# Editing a minibinder against pike galectin

The target was galectin from the northern pike, Esox lucius.

Target sequence: MTITVKGMVKPNAKKFALNLSKGNDIALHVNPRFDEMGKKTIVCNSMIGGRWGKEERHNTYFPFIQGNPFEMKIMCTDMEFKVAVNNIQFIDFKNRIHDLASIKMLDVHCDITLTSVDIISI

Starting binder sequence: MARRGIELVLRVDAVVSGRVSESDENLDEDDLEKLLRFLERVRGVHEVVLEVPGAAAKLSEEQRRRFREAARRLAGRGIKRIEIVGRR

Structure prediction before any mutation:
């Protein structure tokens, strides 16, 4: 399964989030933060049984630019998620749920404007 | 074709429209047009839920008609339901 999200980052964006979920469990939480104590950071995590897992932080590459368009691709398997922004893959995150077919919700929130969503399932 | 792939429910904060009020205000025409254009660019999704902050779920009759028309057009693309819900 490949998810392609195109959108625009708001000029004054503070954060946004994308979630892939099985009911109340979150298999992939991607949360770009534009100012966390003066730094731009992408936080990735999961929530299983109401508990957040170990955060994975990406603070050396931040491809989202306030006021600019972006294209995000998420390649999803039973084992992992691979995230690319503007055709540069920089996140690998384990699928801690291990059953891609059970992940049935995509949530997108906060400081972006979406222009398209394209989901290719096999 | 008995086996289906993964069908996602897309849930989008109405921030997509940019300015859906948290008060009793209706969506303005620019917001509605942006939402309708976005819906026409959603593919491979079974259901779309747009979460509108506050009481903005009070759509005018014309706005409801336009969403119903959009839903009919999108049914041919595999999207079975479009819902707009108020967010608390």
């Amino acid at each position: 399964m490949t998810i392609t999200v195109k959108g625009m980052v708001k000029p004054n964006a503070k954060k946004f989030a994308l979630n892939l979920s099985k009911g109340n469990d979150i298999a992939l939480h991607v949360n770009p933060r534009f100012d966390e104590m003066g730094k731009k950071t992408i936080v990735c995590n999961s929530m299983i049984g109401g508990r957040w897992g170990k955060e994975e932080r990406h603070n050396t590459y931040f491809p989202f630019i306030q006021g600019n368009p972006f294209e995000m691709k998420i390649m999803c398997t039973d084992m992992e998620f691979k995230v690319a922004v503007n055709n540069i893959q920089f996140i690998d995150f384990k699928n801690r749920i291990h059953d891609l077919a059970s992940i049935k919700m995509l949530d997108v929130h906060c400081d972006i404007t979406l222009t398209s969503v394209d989901i290719i399932s096999i | 074709m008995a086996r289906r792939g993964i069908e996602l429910v897309l849930r989008v904060d109405a921030v997509v429209s940019g300015r859906v009020s948290e008060s009793d205000e209706n969506l303005d025409e620019d917001d509605l047009e942006k939402l309708l254009r976005f819906l026409e660019r959603v593919r491979g999704v079974h259901e779309v839920v747009l979460e509108v902050p506050g009481a903005a779920a009070k759509l005018s009759e014309e706005q409801r008609r336009r969403f119903r028309e959009a839903a009919r057009r999108l049914a041919g693309r595999g999207i079975k339901r479009i819902e707009i819900v108020g967010r608390r």

However plausible they seem, the structures and binding effects described here were computed, not measured.

## Mutant 1: V42L and R43L

With the loop edits V42L and R43L, the mutant scored far below the starting design, which remained the template for further edits. Binder Val42 had only grazed target Val117, whereas Arg43 had formed backbone hydrogen bonds with target Val117 and Ile119 and rested against Asp118. The mutant could not be placed reliably on the target. Losing a positive charge beside an aspartate may have hurt, but so may the larger side chain at position 42.

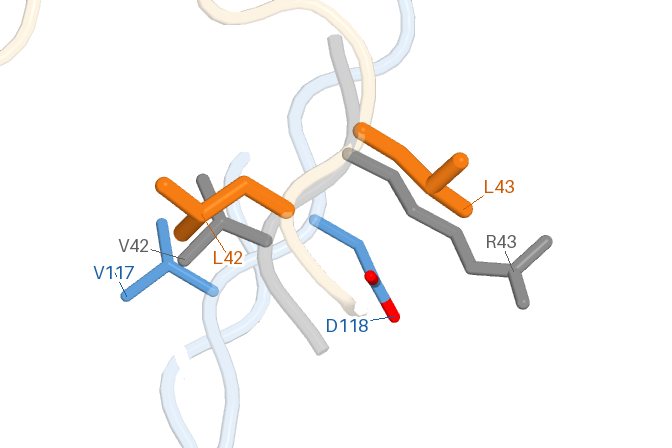
R43L and V42L near target Val117 and Asp118, with old side chains in gray, new ones in orange and target residues in blue. Dashes in these pictures mark polar contacts in a single prediction; the discussion ignores those that don't recur across predictions.

## Mutant 2: R3K and D13E

The pair R3K and D13E scored above the template and was carried forward. Binder position 3, in the first helix, made no lasting contact as either residue. In the binder's first strand, Asp13 had shared a backbone hydrogen bond with target Val108 and leaned on His109, yet the longer Glu13 held neither contact in this model. Both edits preserved charge, and the contacts did not explain the gain.

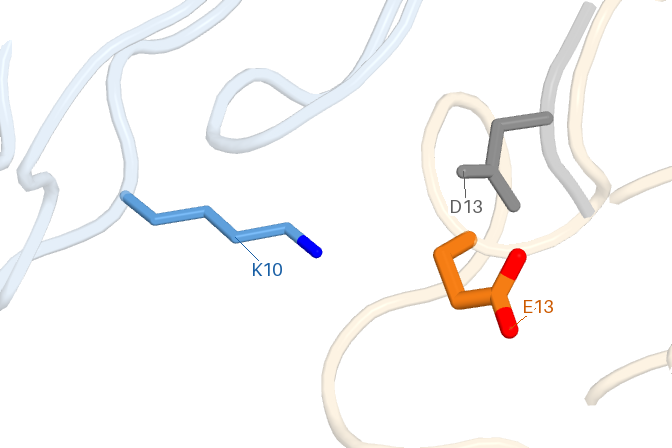
D13E and target Lys10, with the old binder laid onto the new pose.

## Mutant 3: R4L and G18E

R4L with G18E scored about level with the template, and neither was kept. Arg4, in the binder's first helix, had brushed target Ala101, while Leu4 found no regular partner. Binder loop position 18 stayed out of the interface before and after, which probably explained why a new charge there mattered little.

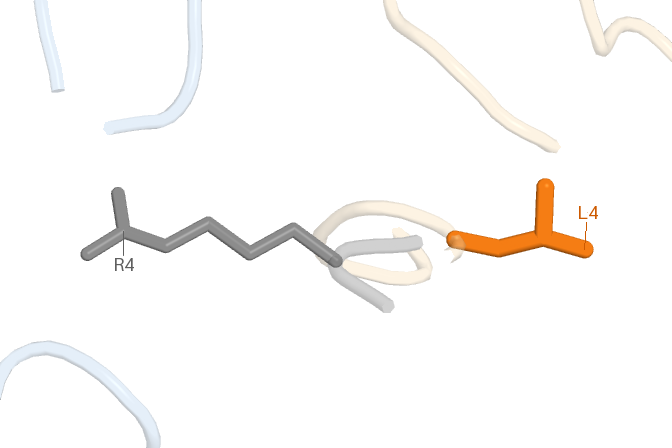
R4L, with the old binder laid onto the new pose and no target residue near enough to draw.

## Mutant 4: E13K and R41K

The mutant carrying E13K and R41K scored below the template and was set aside. Binder Lys13 regained the backbone bond to target Val108 and the contact with His109. In the binder's second helix, Lys41 kept arginine's backbone bond to target Val117 and its contact with Ser116, but lost Thr115. Either that loss or the charge reversal at position 13 could have been responsible.

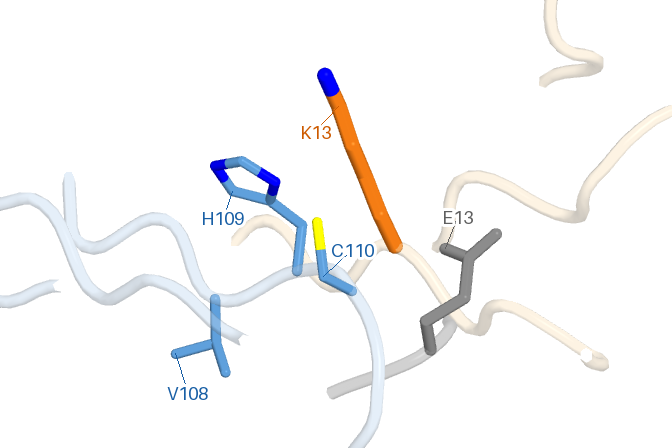
E13K beside target Val108, His109 and Cys110, with the old binder laid onto the new pose.

## Mutant 5: R11E, F38W and G44P

Together, R11E, F38W and G44P scored far below the template, and all were discarded. Phe38, in the binder's second helix, had lain along the target strand from Leu114 to Val117. Binder Arg11 and Gly44 had made only glancing contact with target Val108 and Ile119, respectively. No dependable model of the complex emerged. A reversed charge in the strand, a bulkier ring on the helix and a stiffened loop were all possible causes.

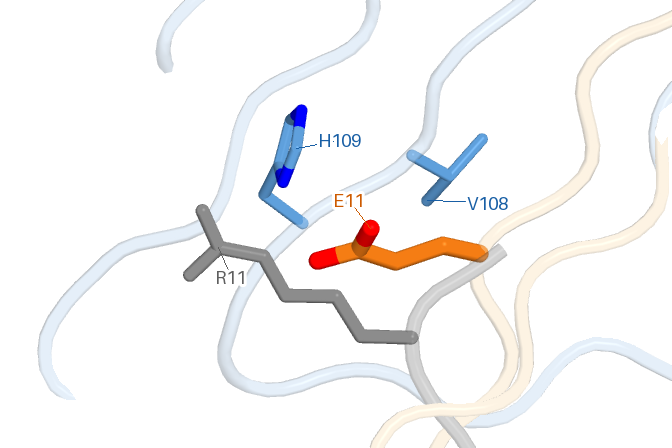
R11E near target Val108 and His109.

## Mutant 6: I6H, R11E, R43H and V45L

The combination of I6H, R11E, R43H and V45L also scored far below the template, which stayed unchanged. Binder Ile6 had rested on target Lys104, and Arg11 had skimmed target Val108. In the binder loop, Arg43 had engaged target Val117, Asp118 and Ile119, and Val45 had touched target Ile119. The mutant's placement was too uncertain to interpret. Removing two arginines may have made the binder a poorer electrostatic match, although no edit was isolated.

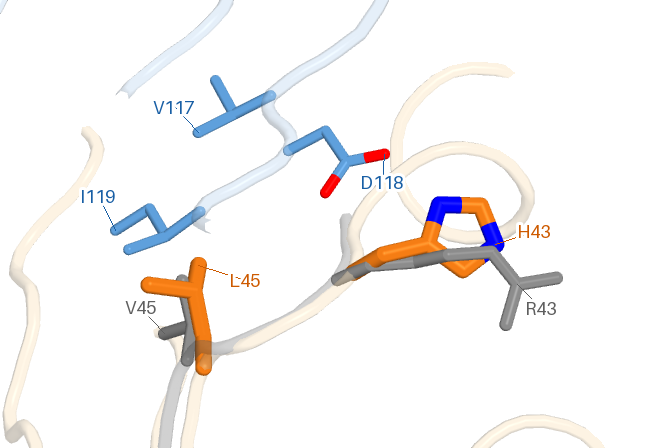
R43H and V45L beside target Val117, Asp118 and Ile119.

## Mutant 7: M1G, L8W, L35I and L74A

With M1G, L8W, L35I and L74A, the design scored above the template and replaced it. In the loop before the binder's first strand, Leu8 had scarcely reached target Leu106. Trp8 nestled among target Met1, Ile3, Leu20, Ile103, Lys104, Met105, Leu106 and Ile119, a largely nonpolar pocket well suited to a broad indole ring.

Binder positions 1, 35 and 74 lay outside the interface in both designs. Filling the pocket was therefore the likeliest explanation, though the other edits could have contributed through the binder's own fold.

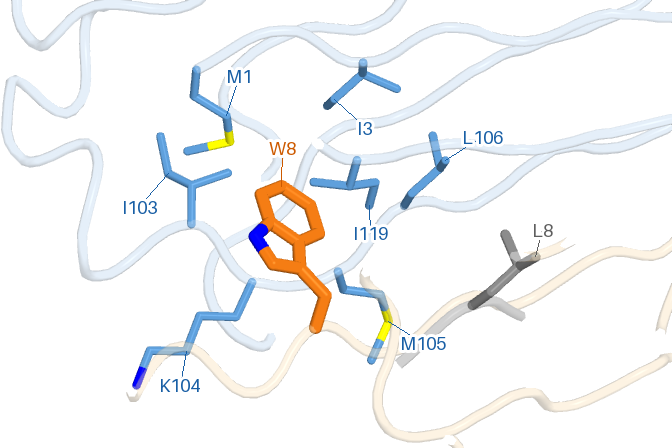
L8W among target Met1, Ile3, Ile103 to Leu106 and Ile119, with the old binder laid onto the new pose.

## Mutant 8: A2R and G18S

A2R and G18S scored much the same as the template and were not retained. Binder position 2 had no persistent partner as alanine or arginine. Binder Gly18 had lightly touched target Lys10, and Ser18 gave up that contact at no apparent cost.

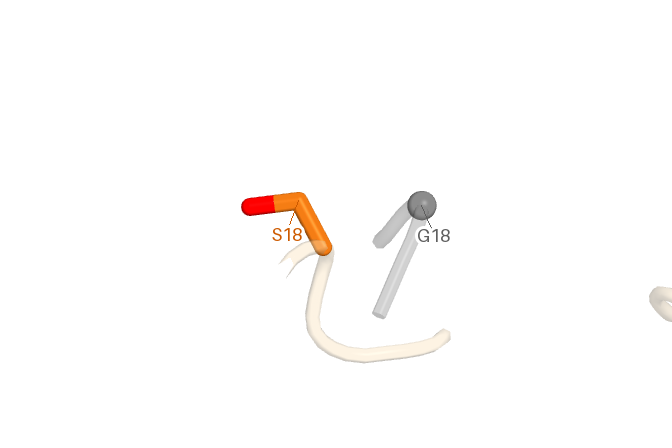
G18S, with no target residue close enough to draw.

## Mutant 9: K3M and R11K

The edits K3M and R11K left the mutant on a par with the template, so neither was adopted. Binder Met3 grazed target Lys104, where Lys3 had held no contact. Binder Lys11 lost arginine's contact with target Asp107 but preserved the backbone hydrogen bonds to Leu106 and Val108. Strands pair through main-chain atoms, so a similar side chain could plausibly serve as well.

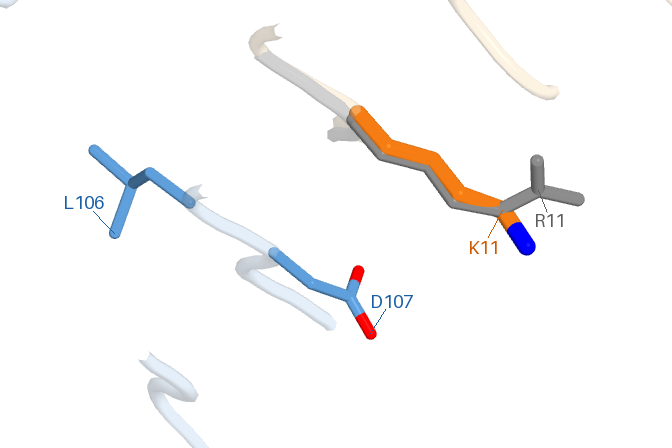
R11K beside target Leu106 and Asp107.

## Mutant 10: R11K and V15A

When R11K was paired with V15A, the mutant again scored about even with the template, which stood. Binder Lys11 once more kept its backbone bonds without touching target Asp107. In the following loop, Ala15 settled against target Thr113, where Val15 had only brushed Thr113 and Leu114. Binder Ala14 lost its contact with target Ile112 and its backbone bond to Leu114, while binder Ile6 gained target Lys104. These shifts may have cancelled out or simply mattered little.

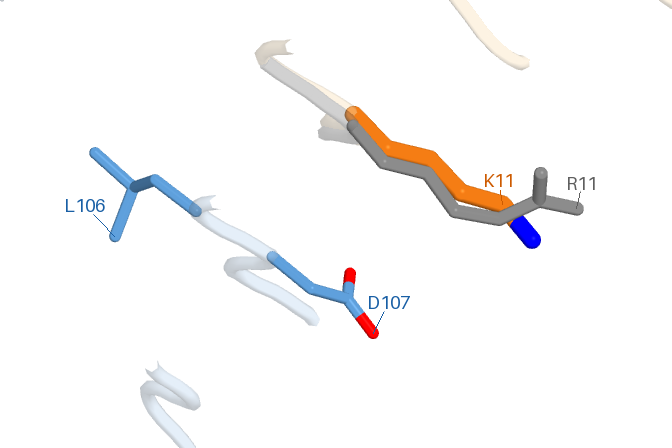
R11K with target Leu106 and Asp107.

## Mutant 11: V15N and F38Q

V15N and F38Q scored below the template and were dropped. Binder Asn15 replaced valine's faint contacts with a hydrogen bond to the backbone of target Leu114. Gln38, however, hardly reached that leucine, whereas Phe38 had covered target Leu114 through Val117. Binder Glu13 also lost target His109, and Ala14 lost its hold on target Ile112 and Leu114. A flexible, polar amide was probably a poor substitute for a flat, nonpolar ring, though V15N may have shared the blame.

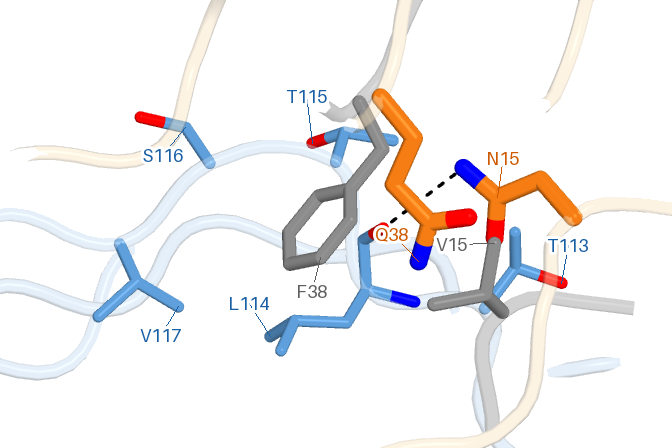
F38Q and V15N along target Thr113 to Val117.

## Mutant 12: A14S and R41Y

A14S with R41Y scored roughly the same as the template and was not carried forward. Binder Ser14 kept alanine's contacts with target Ile112 and Leu114, added hydrogen bonds to the backbone of Val108 and Cys110, and touched Val108 and His109. Binder Tyr41 reproduced arginine's contacts with target Ser116 and Val117. Along the binder strand, Val12 gained target Val108, while Val9 and Arg11 lost target Met105 and Asp107, respectively. The added hydrogen bonds brought no net benefit, perhaps because polar groups must give up water to form them.

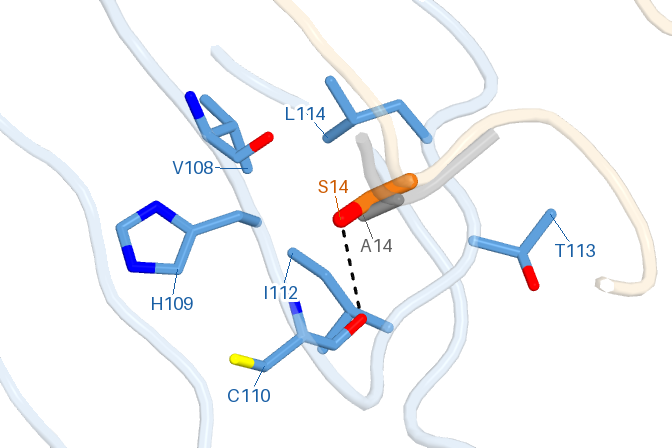
A14S among target Val108 to Cys110 and Ile112 to Leu114.

## Mutant 13: L10E, E13Q, F38I and R43G

The set L10E, E13Q, F38I and R43G scored far below the template and was rejected. Binder Leu10 had sat against target Leu106 and Val117, a greasy surface ill suited to a carboxylate. Binder Glu13 had paired with target Val108, while Phe38 and Arg43 together had spanned target Leu114 to Ile119. No trustworthy arrangement was found for the mutant. Burying a charge, removing a ring or loosening the loop with glycine could each have contributed.

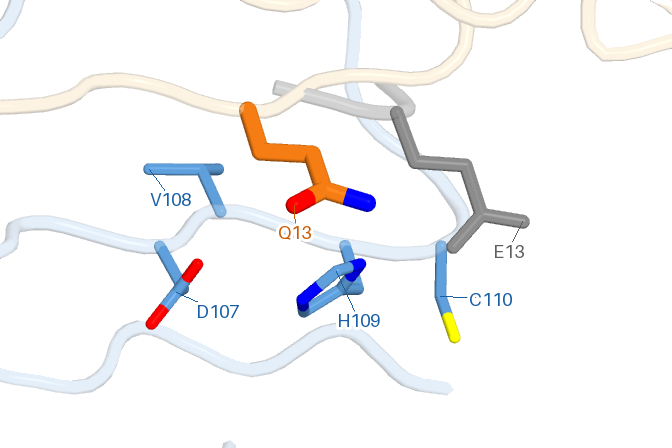
E13Q near target Asp107 to Cys110, with the mutant laid onto the earlier design's pose.

## Mutant 14: G5A, V16P and S60T

The mutant bearing G5A, V16P and S60T scored above the template and took its place. In the binder loop, Pro16 rested against target Lys10, which Val16 had only skimmed. Binder Ala5 gained a faint contact with target Ser121, and position 60 stayed out of the interface. Binder Ala14 lost its contacts with target Ile112 and Leu114. Proline restricts a loop and alanine favors a helix more than glycine does, so a better-ordered binder was one possible explanation.

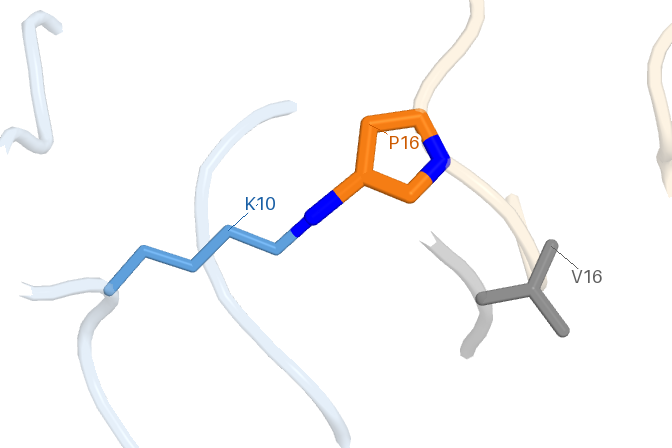
V16P beside target Lys10, with the old binder laid onto the new pose.

## Mutant 15: E13L and R43Q

With E13L and R43Q, the design scored far below the template, and both edits were abandoned. Binder Leu13 kept the backbone bond to target Val108 and the contact with His109, but could not replace glutamate's hydrogen bond to the backbone of Cys110. Binder Gln43 retained the backbone bonds to target Val117 and Ile119, and Arg11 even gained a salt bridge with target Asp107. These modest changes did not account for so large a fall, though the lost side-chain bond or the altered charges may have played a part.

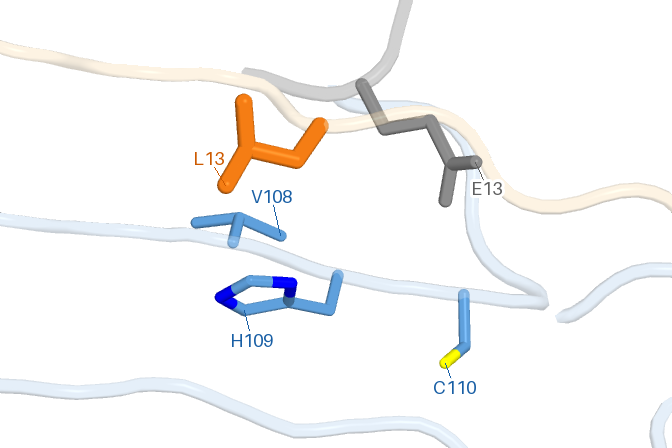
E13L beside target Val108, His109 and Cys110.

## Mutant 16: W8Y and V42W

W8Y plus V42W scored far below the template, which was retained. Binder Trp8 had filled the nonpolar pocket around target Ile3 and Leu106, while Val42 had just reached target Val117. The mutant yielded no credible bound structure. Tyrosine, smaller and bearing a hydroxyl, may have fitted the pocket poorly, or tryptophan at position 42 may have crowded the binder loop.

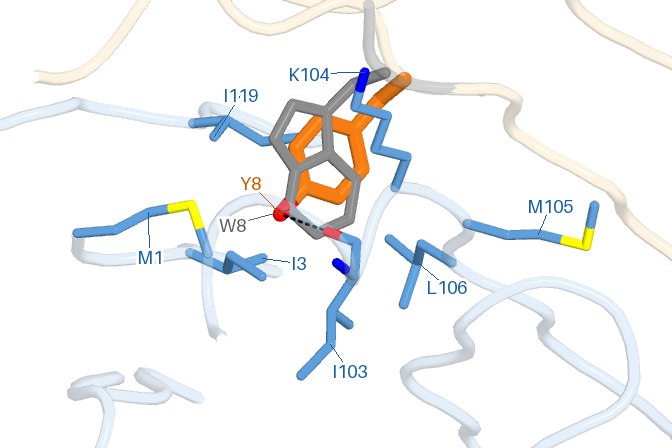
W8Y among target Met1, Ile3, Ile103 to Leu106 and Ile119.

## The final design

The best design was mutant 14, which scored far above the start and had a confidently predicted interface. It carried M1G, R3K, G5A, L8W, D13E, V16P, L35I, S60T and L74A.

Final binder sequence: GAKRAIEWVLRVEAVPSGRVSESDENLDEDDLEKILRFLERVRGVHEVVLEVPGAAAKLTEEQRRRFREAARRAAGRGIKRIEIVGRR

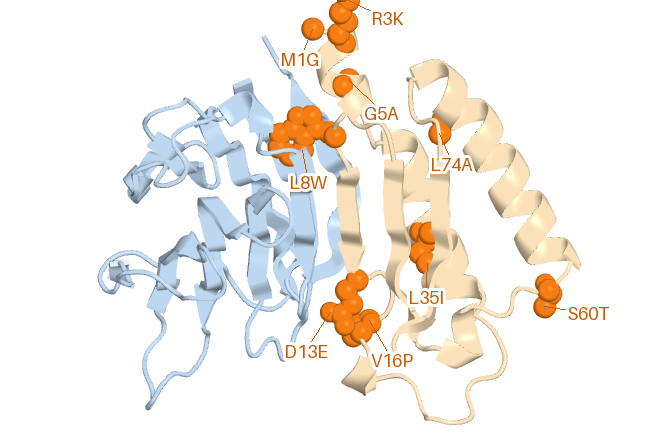
The whole final complex, with the target in pale blue, the binder in pale orange and side chains that differ from the start as orange spheres.

## What this target wanted from a binder

The predictions favored a binder that paired its backbone with two target strands. Binder Val9, Arg11 and Glu13 bonded to target Lys104, Leu106 and Val108, while binder Arg41 and Arg43 bonded to target Val117 and Ile119. Nonpolar binder side chains completed the interface: a large aromatic Trp8 in the pocket, an aliphatic Leu10 against target Leu106 and Val117, and a flat Phe38 along target Leu114 to Val117.

The favored binder also had glutamate at 13, proline at 16, a compact valine at 42 and arginine at 43. Lysine at 11, serine at 14 and tyrosine at 41 were tolerated without evident gain.

The predictions argued against replacing binder Arg43, since every mutant that did so scored far below its template. They also disfavored mutants that replaced Trp8, Glu13 or Phe38, enlarged Val42, or put glutamate at 10 or 11. Because these edits always came with others, each preference remained an inference about predicted binding.